Scientist: Which surface of the target does this nanobody cover?

Colleague: A mostly helical patch of bacterial holo-[acyl-carrier-protein] synthase, where arginines lie beside aromatic and aliphatic side chains. The structures are computed rather than measured, and so is every outcome, which comes from comparing predicted interfaces.

Scientist: Here is the target: MIIGIGSDLIDIRRIEKTLARHGSRFTERVFTERERAKAESRKRQADTYAKRFAAKEACSKALGTGLSHGVFWRDMEVINLPSGKPTMSLTNGAEVRLQSMMPEGMKAVVHLSITDEYPMAQAFVIIEAVPA

And the starting nanobody: EVQLLESGGGLVQPGGSLRLSCAASGRTSSIFVMAWFRQAPGKERELVSEIDRFGNTKYADSVKGRFTISRDNSKNTLYLQMNSLKPEDTAVYYCNALLLRGIDVSEYWGQGTLVTVSS

Folding the sequences together gives this model.
Amino acid sequence: MIIGIGSDLIDIRRIEKTLARHGSRFTERVFTERERAKAESRKRQADTYAKRFAAKEACSKALGTGLSHGVFWRDMEVINLPSGKPTMSLTNGAEVRLQSMMPEGMKAVVHLSITDEYPMAQAFVIIEAVPA
Amino acid sequence: EVQLLESGGGLVQPGGSLRLSCAASGRTSSIFVMAWFRQAPGKERELVSEIDRFGNTKYADSVKGRFTISRDNSKNTLYLQMNSLKPEDTAVYYCNALLLRGIDVSEYWGQGTLVTVSS
């Protein structure tokens, strides 16, 4: 049963400007250490940062909160499954919100799709409730 | 369209204490980090401390254990408690805020408040 949906579209060039001007003050507050390590290992760091940012925005919309009610940037981490498929790991306030949305006897599955075509990056998040 | 107003600076003896305040007004809901910077005469502006909206803090090594940053979200006010002050803490102290609106980061500065530590 689908219980949340969100999407976000980002201009990578705006991330490029933010990275150049604010550096780690921005990245350390928005991205986890694991996310920063991945982005900084890539030739086009801004593309990876933009995709992660779009994923967090999409996820916050799927939660129905935006970046409020205890839902913060680093609590929505983009990770890869063993298969290489991207998904999201929710912690702290984001996890609390996610569990509050679940009907009795159900568990959450978070689906993430990310794409980019310079200068744009897009993410799409679906939150699904499935039998526990 | 965020305004920052510092207060609490002044003259204090070595070993003394001061508490700086920074009142934020305007569209403050988008602030994701606030900070104190300082600039001593003839030196570059440096980060003293910063705090995010979950209360996570950072401190410059030179002030760890002596300074405490805090934020009162109900009043949109940032504080810096400065204890065990030294002459090298003499500077103009600036309040700073970063706002995240979509993917844009906007930076705002206060006018500064002077702290003088001398006997």

Numbering runs sequentially along each chain, without an antibody scheme. What happens with G102→Y and I103→M in the binder's CDR3?

Colleague: That variant scores below the start. I103 nestles against the target's I10, R14, I15 and F53, and its backbone hydrogen-bonds to T18. Methionine keeps only I10 and F53, while the tyrosine just grazes R14. The lost contacts may explain it, but either substitution could be responsible.

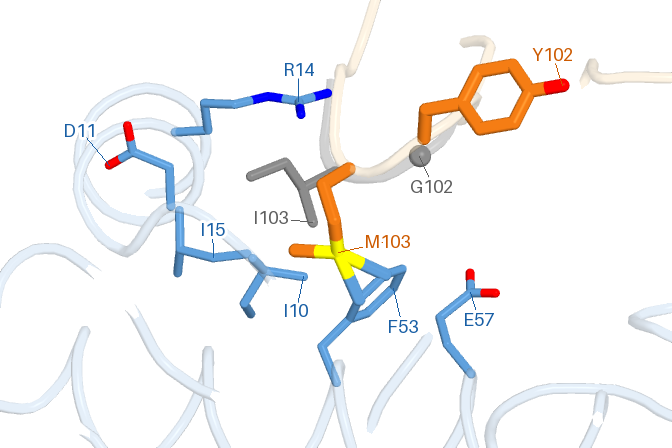
I103→M and G102→Y near target I10, R14, I15 and F53, with old side chains gray, new ones orange and target residues blue. In every panel, a dashed line is a polar contact in that particular model; a bond that most other predictions lack is treated as absent in the text.

Scientist: And N96→G, also in CDR3?

Colleague: The modelled interface deteriorates sharply. N96 hydrogen-bonds to the target's R25, which a glycine cannot do through a side chain. That bond may be an anchor, though the variant's placement is too uncertain to interpret.

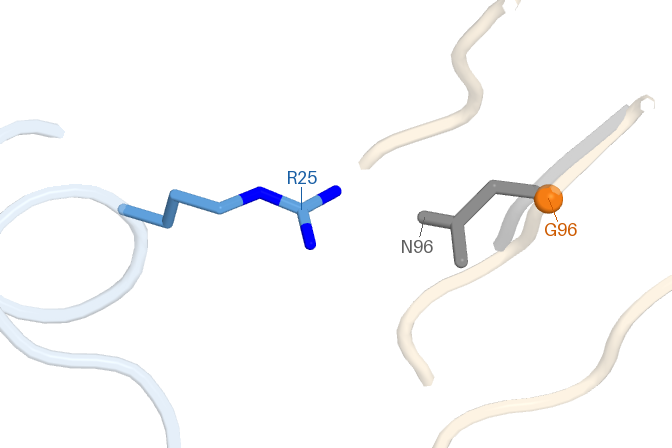
N96→G beside target R25.

Scientist: What about F54→P in CDR2?

Colleague: It comes out far ahead in the prediction and becomes the working design. Proline rests on the target's F72, as phenylalanine did, and the binder's N56 gains a backbone hydrogen bond to target R29. Proline restricts the backbone, so it may hold the loop in a favorable shape.

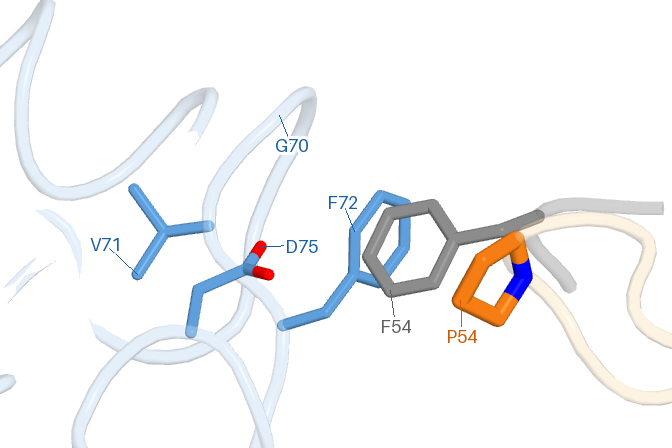
F54→P near target V71, F72 and D75.

Scientist: How does F32→I in CDR1 fare together with G102→R?

Colleague: The pair is predicted to impair binding. The arginine forms a salt bridge with target D8 and a hydrogen bond to L9's backbone. But F32 lay against target F26 and R29, and isoleucine reaches only R29. The binder also loses N56's backbone bond and I103's contact with F26. Those losses may outweigh the gains.

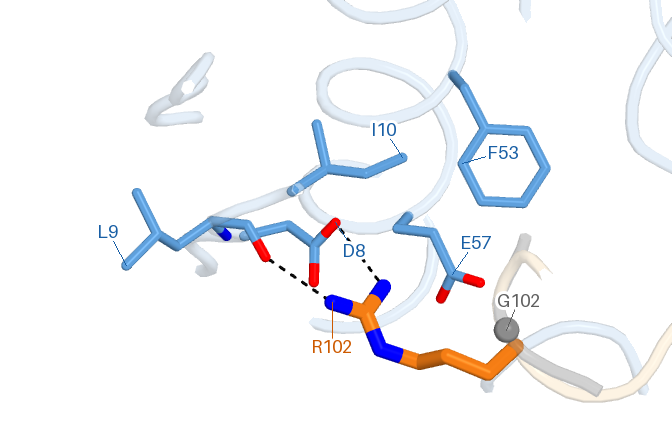
G102→R near target D8, L9 and I10.

Scientist: Take N96→T with D104→E, both in CDR3.

Colleague: This variant scores far below the working design. Glutamate preserves aspartate's salt bridge to target R14, but the shorter threonine hardly reaches R25, and the binder's N56 loses its backbone bond. Given the glycine result, I suspect position 96, although the pairing prevents proof.

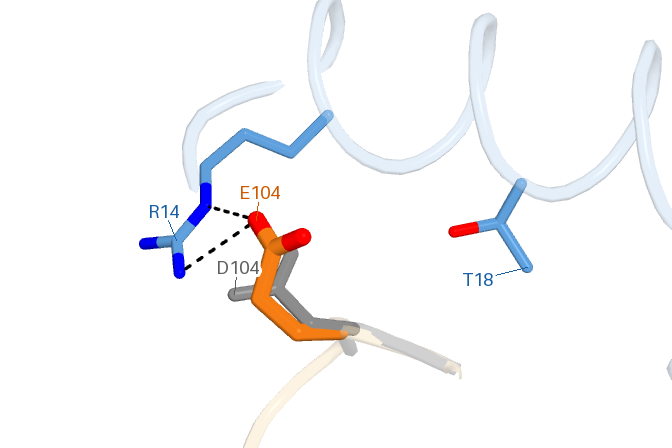
D104→E beside target R14 and T18.

Scientist: What do V33→L in CDR1 and R53→P in CDR2 do?

Colleague: The modelled interface improves, and both are carried forward. Valine touched target R29, and the longer leucine spans R25 too; an arginine's hydrocarbon stem offers a good packing surface. Proline keeps the contact with target F72 while removing a positive charge near an arginine-rich patch. Either could account for the gain.

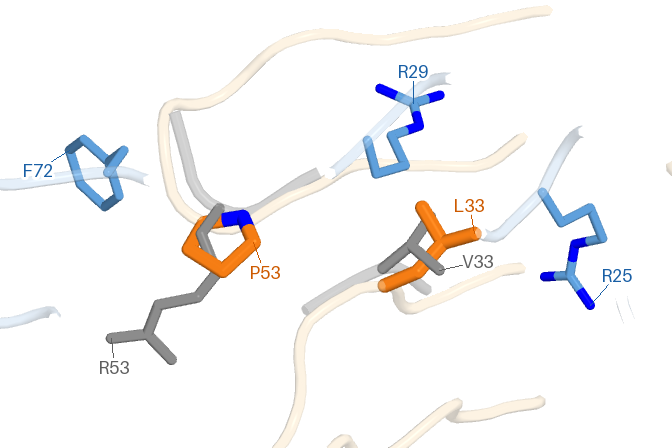
V33→L and R53→P with target R25, R29 and F72.

Scientist: And I103→V in CDR3?

Colleague: It scores level with the working design, so isoleucine stays. Valine gives up target F26 but picks up I10, retaining R14, I15, F53 and the backbone bond to T18. Either branched side chain seems to suit this pocket.

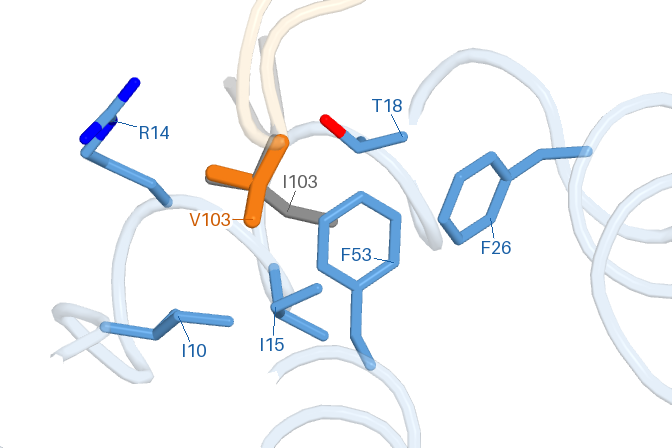
I103→V among target I10, R14, I15, T18, F26 and F53.

Scientist: How about L98→V in the same loop?

Colleague: That is a much poorer predicted binder. Leucine lies along target R25, which valine scarcely touches. The binder's V105 also loses target F26, although its F32 gains V30 and W73. Leucine's reach and shape probably matter here.

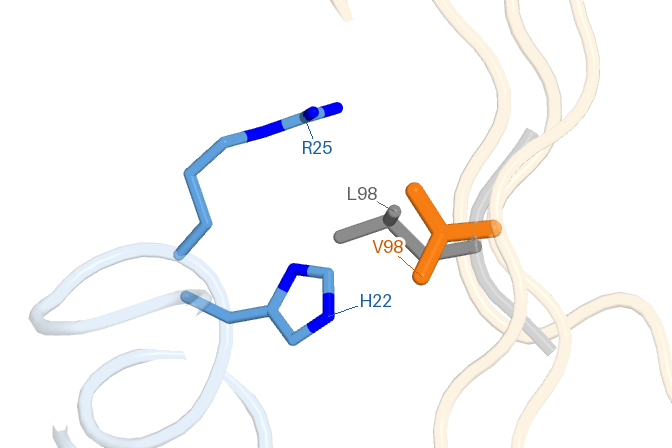
L98→V near target H22 and R25.

Scientist: What does F32→Y do in CDR1?

Colleague: It is predicted to improve binding, and joins the working design. The ring still sits against target F26 and R29, and tyrosine adds a hydrogen bond to R25's backbone. Its hydroxyl probably supplies the gain, even though the binder's V105 loses touch with F26.

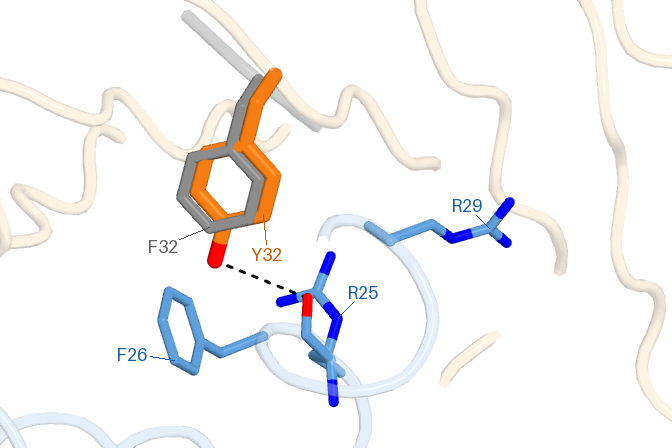
F32→Y with target R25, F26 and R29.

Scientist: And E50→Y in CDR2?

Colleague: It falls far behind in the prediction. Glutamate forms salt bridges with target R25 and R29, which neutral tyrosine cannot replace. The nanobody shifts: the tyrosine hydrogen-bonds to target R74 and E28's backbone, while the binder's Y32 loses R25, F26 and R29. The negative charge appears to hold the binder in register.

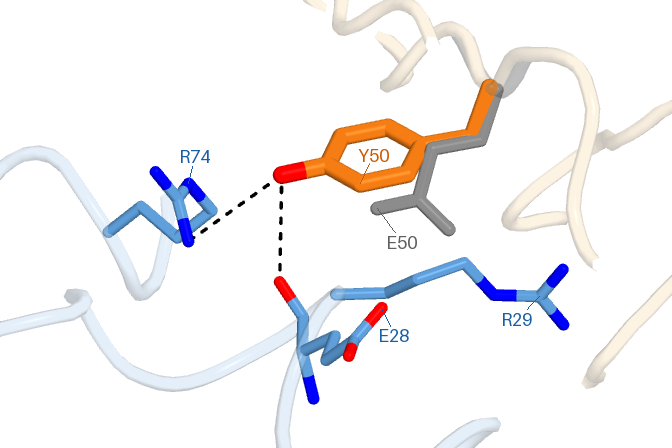
E50→Y near target E28, R29 and R74, with the old binder laid onto the new pose.

Scientist: What about P54→E in CDR2?

Colleague: The modelled interface deteriorates greatly. Glutamate still touches target F72 and adds a salt bridge to R74, but it sits near the like-charged D75. Repulsion may contribute, though phenylalanine also trailed proline, which points to the loop's rigidity.

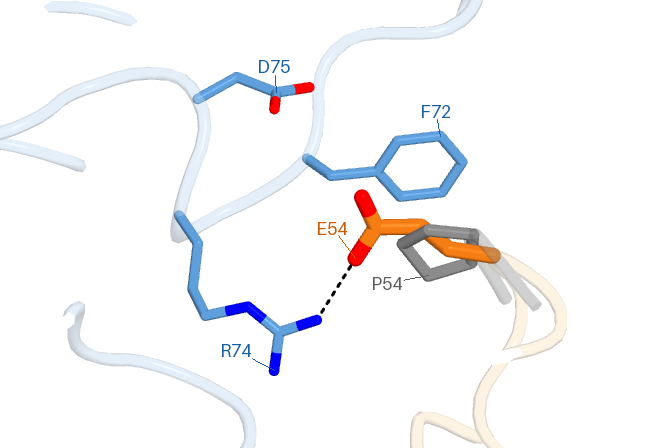
P54→E near target F72, R74 and D75.

Scientist: Take L98→I together with G102→N in CDR3.

Colleague: They score well below the working design. Isoleucine still meets target R25, and asparagine, like glycine, only brushes the target. Yet the binder's Y32 loses F26 and its bond to R25's backbone. Branching near the backbone at 98 may disturb nearby packing, as with valine, but asparagine could share the blame.

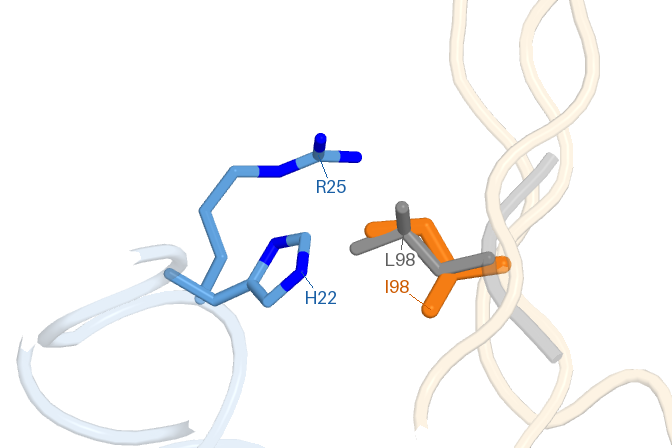
L98→I near target H22 and R25.

Scientist: How does I103→V fare now that Y32 is present?

Colleague: The prediction is essentially unchanged, and isoleucine is retained. Valine misses target F26 but keeps the rest of the pocket and the bond to T18, so that particular contact looks dispensable.

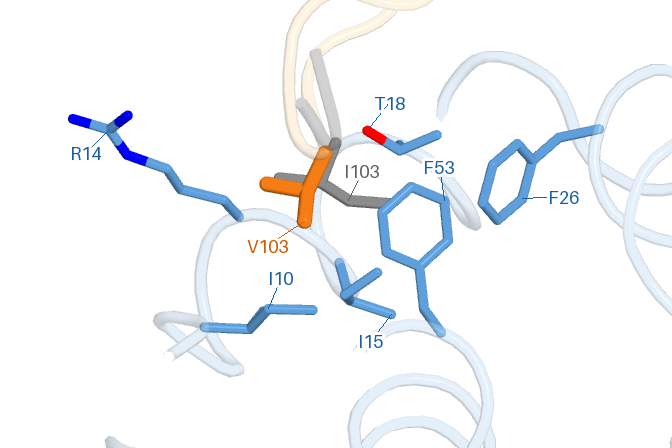
I103→V with target I10, R14, I15, T18, F26 and F53.

Scientist: And P54→E combined with L98→F?

Colleague: The combination is predicted to impair binding severely. The nanobody shifts, with phenylalanine on target F26 and R29 where leucine had R25, and glutamate bonding to G70's backbone. The binder's Y32 leaves its site for F72 and W73. Since P54→E alone scores so poorly, the phenylalanine's own effect is unclear.

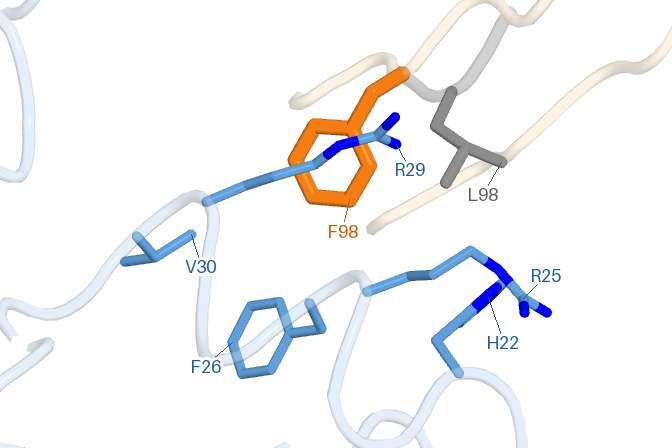
L98→F near target R25, F26 and R29.

Scientist: What happens with N56→R in CDR2?

Colleague: It comes out about even, so asparagine stays. The hydrogen bond to target R29 uses the binder's backbone and survives the substitution. Arginine adds packing against target R74, perhaps offset by their like charges.

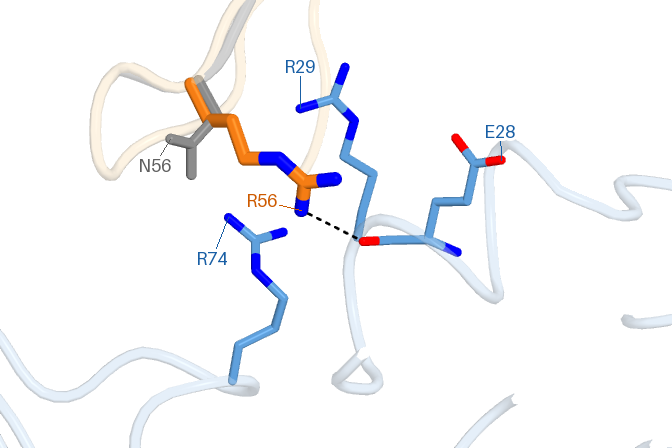
N56→R near target E28, R29 and R74.

Scientist: And L33→Y in CDR1 with N96→W in CDR3?

Colleague: That variant is a far poorer predicted binder. Tyrosine keeps target R29 but loses R25. Tryptophan lies against both arginines, without asparagine's hydrogen bond. The binder's Y32 trades its usual partners for target W73, so the larger rings may crowd the site, though their effects cannot be separated.

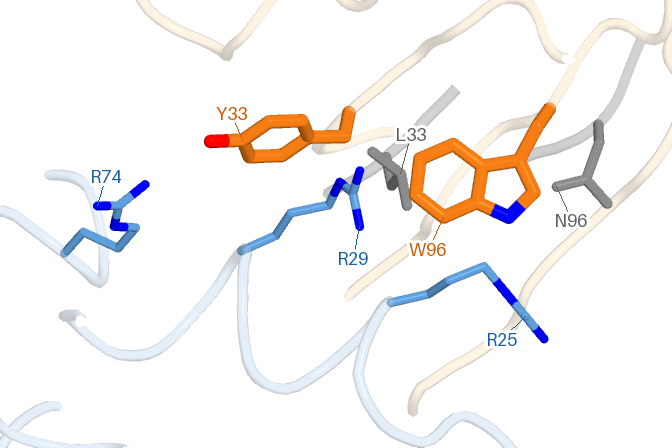
L33→Y and N96→W with target R25, R29 and R74.

Scientist: Which design is best overall?

Colleague: The one carrying F32→Y, V33→L, R53→P and F54→P. It scores far above the start, with a confidently predicted interface.

Its sequence is: EVQLLESGGGLVQPGGSLRLSCAASGRTSSIYLMAWFRQAPGKERELVSEIDPPGNTKYADSVKGRFTISRDNSKNTLYLQMNSLKPEDTAVYYCNALLLRGIDVSEYWGQGTLVTVSS

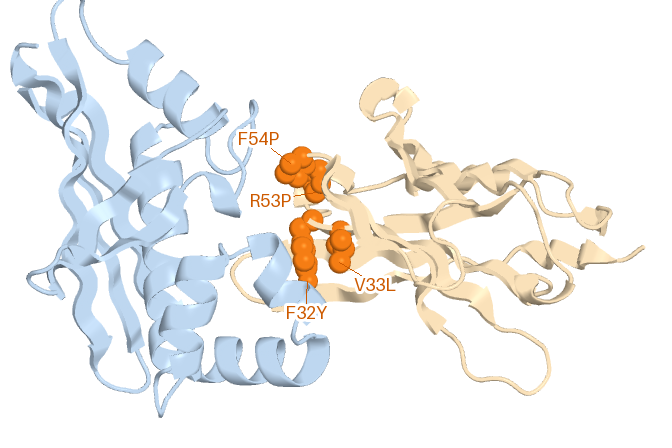
The final complex, with the target pale blue, the binder pale orange and side chains that differ from the start as orange spheres.

Scientist: So what does this target want from a binder?

Colleague: The predictions favor a close fit around the target's R25 and R29. On the binder, that means an acid at 50, asparagine at 96, leucine at 98, and tyrosine at 32 for both packing and a hydrogen bond. They favor proline at 54 against target F72, and L33 with P53 as a pair. Isoleucine or valine at 103 suits the pocket around target I15 and F53. The binder's D52 and E107 also pair with the central arginines, and L100 covers aromatic residues, but those positions are untested.

The predictions disfavor neutralizing E50, shortening L98, replacing N96 or putting glutamate at 54. Every variant replacing G102 also scores lower, though always alongside another substitution. A new salt bridge at the edge does not appear to pay for disturbing this arrangement.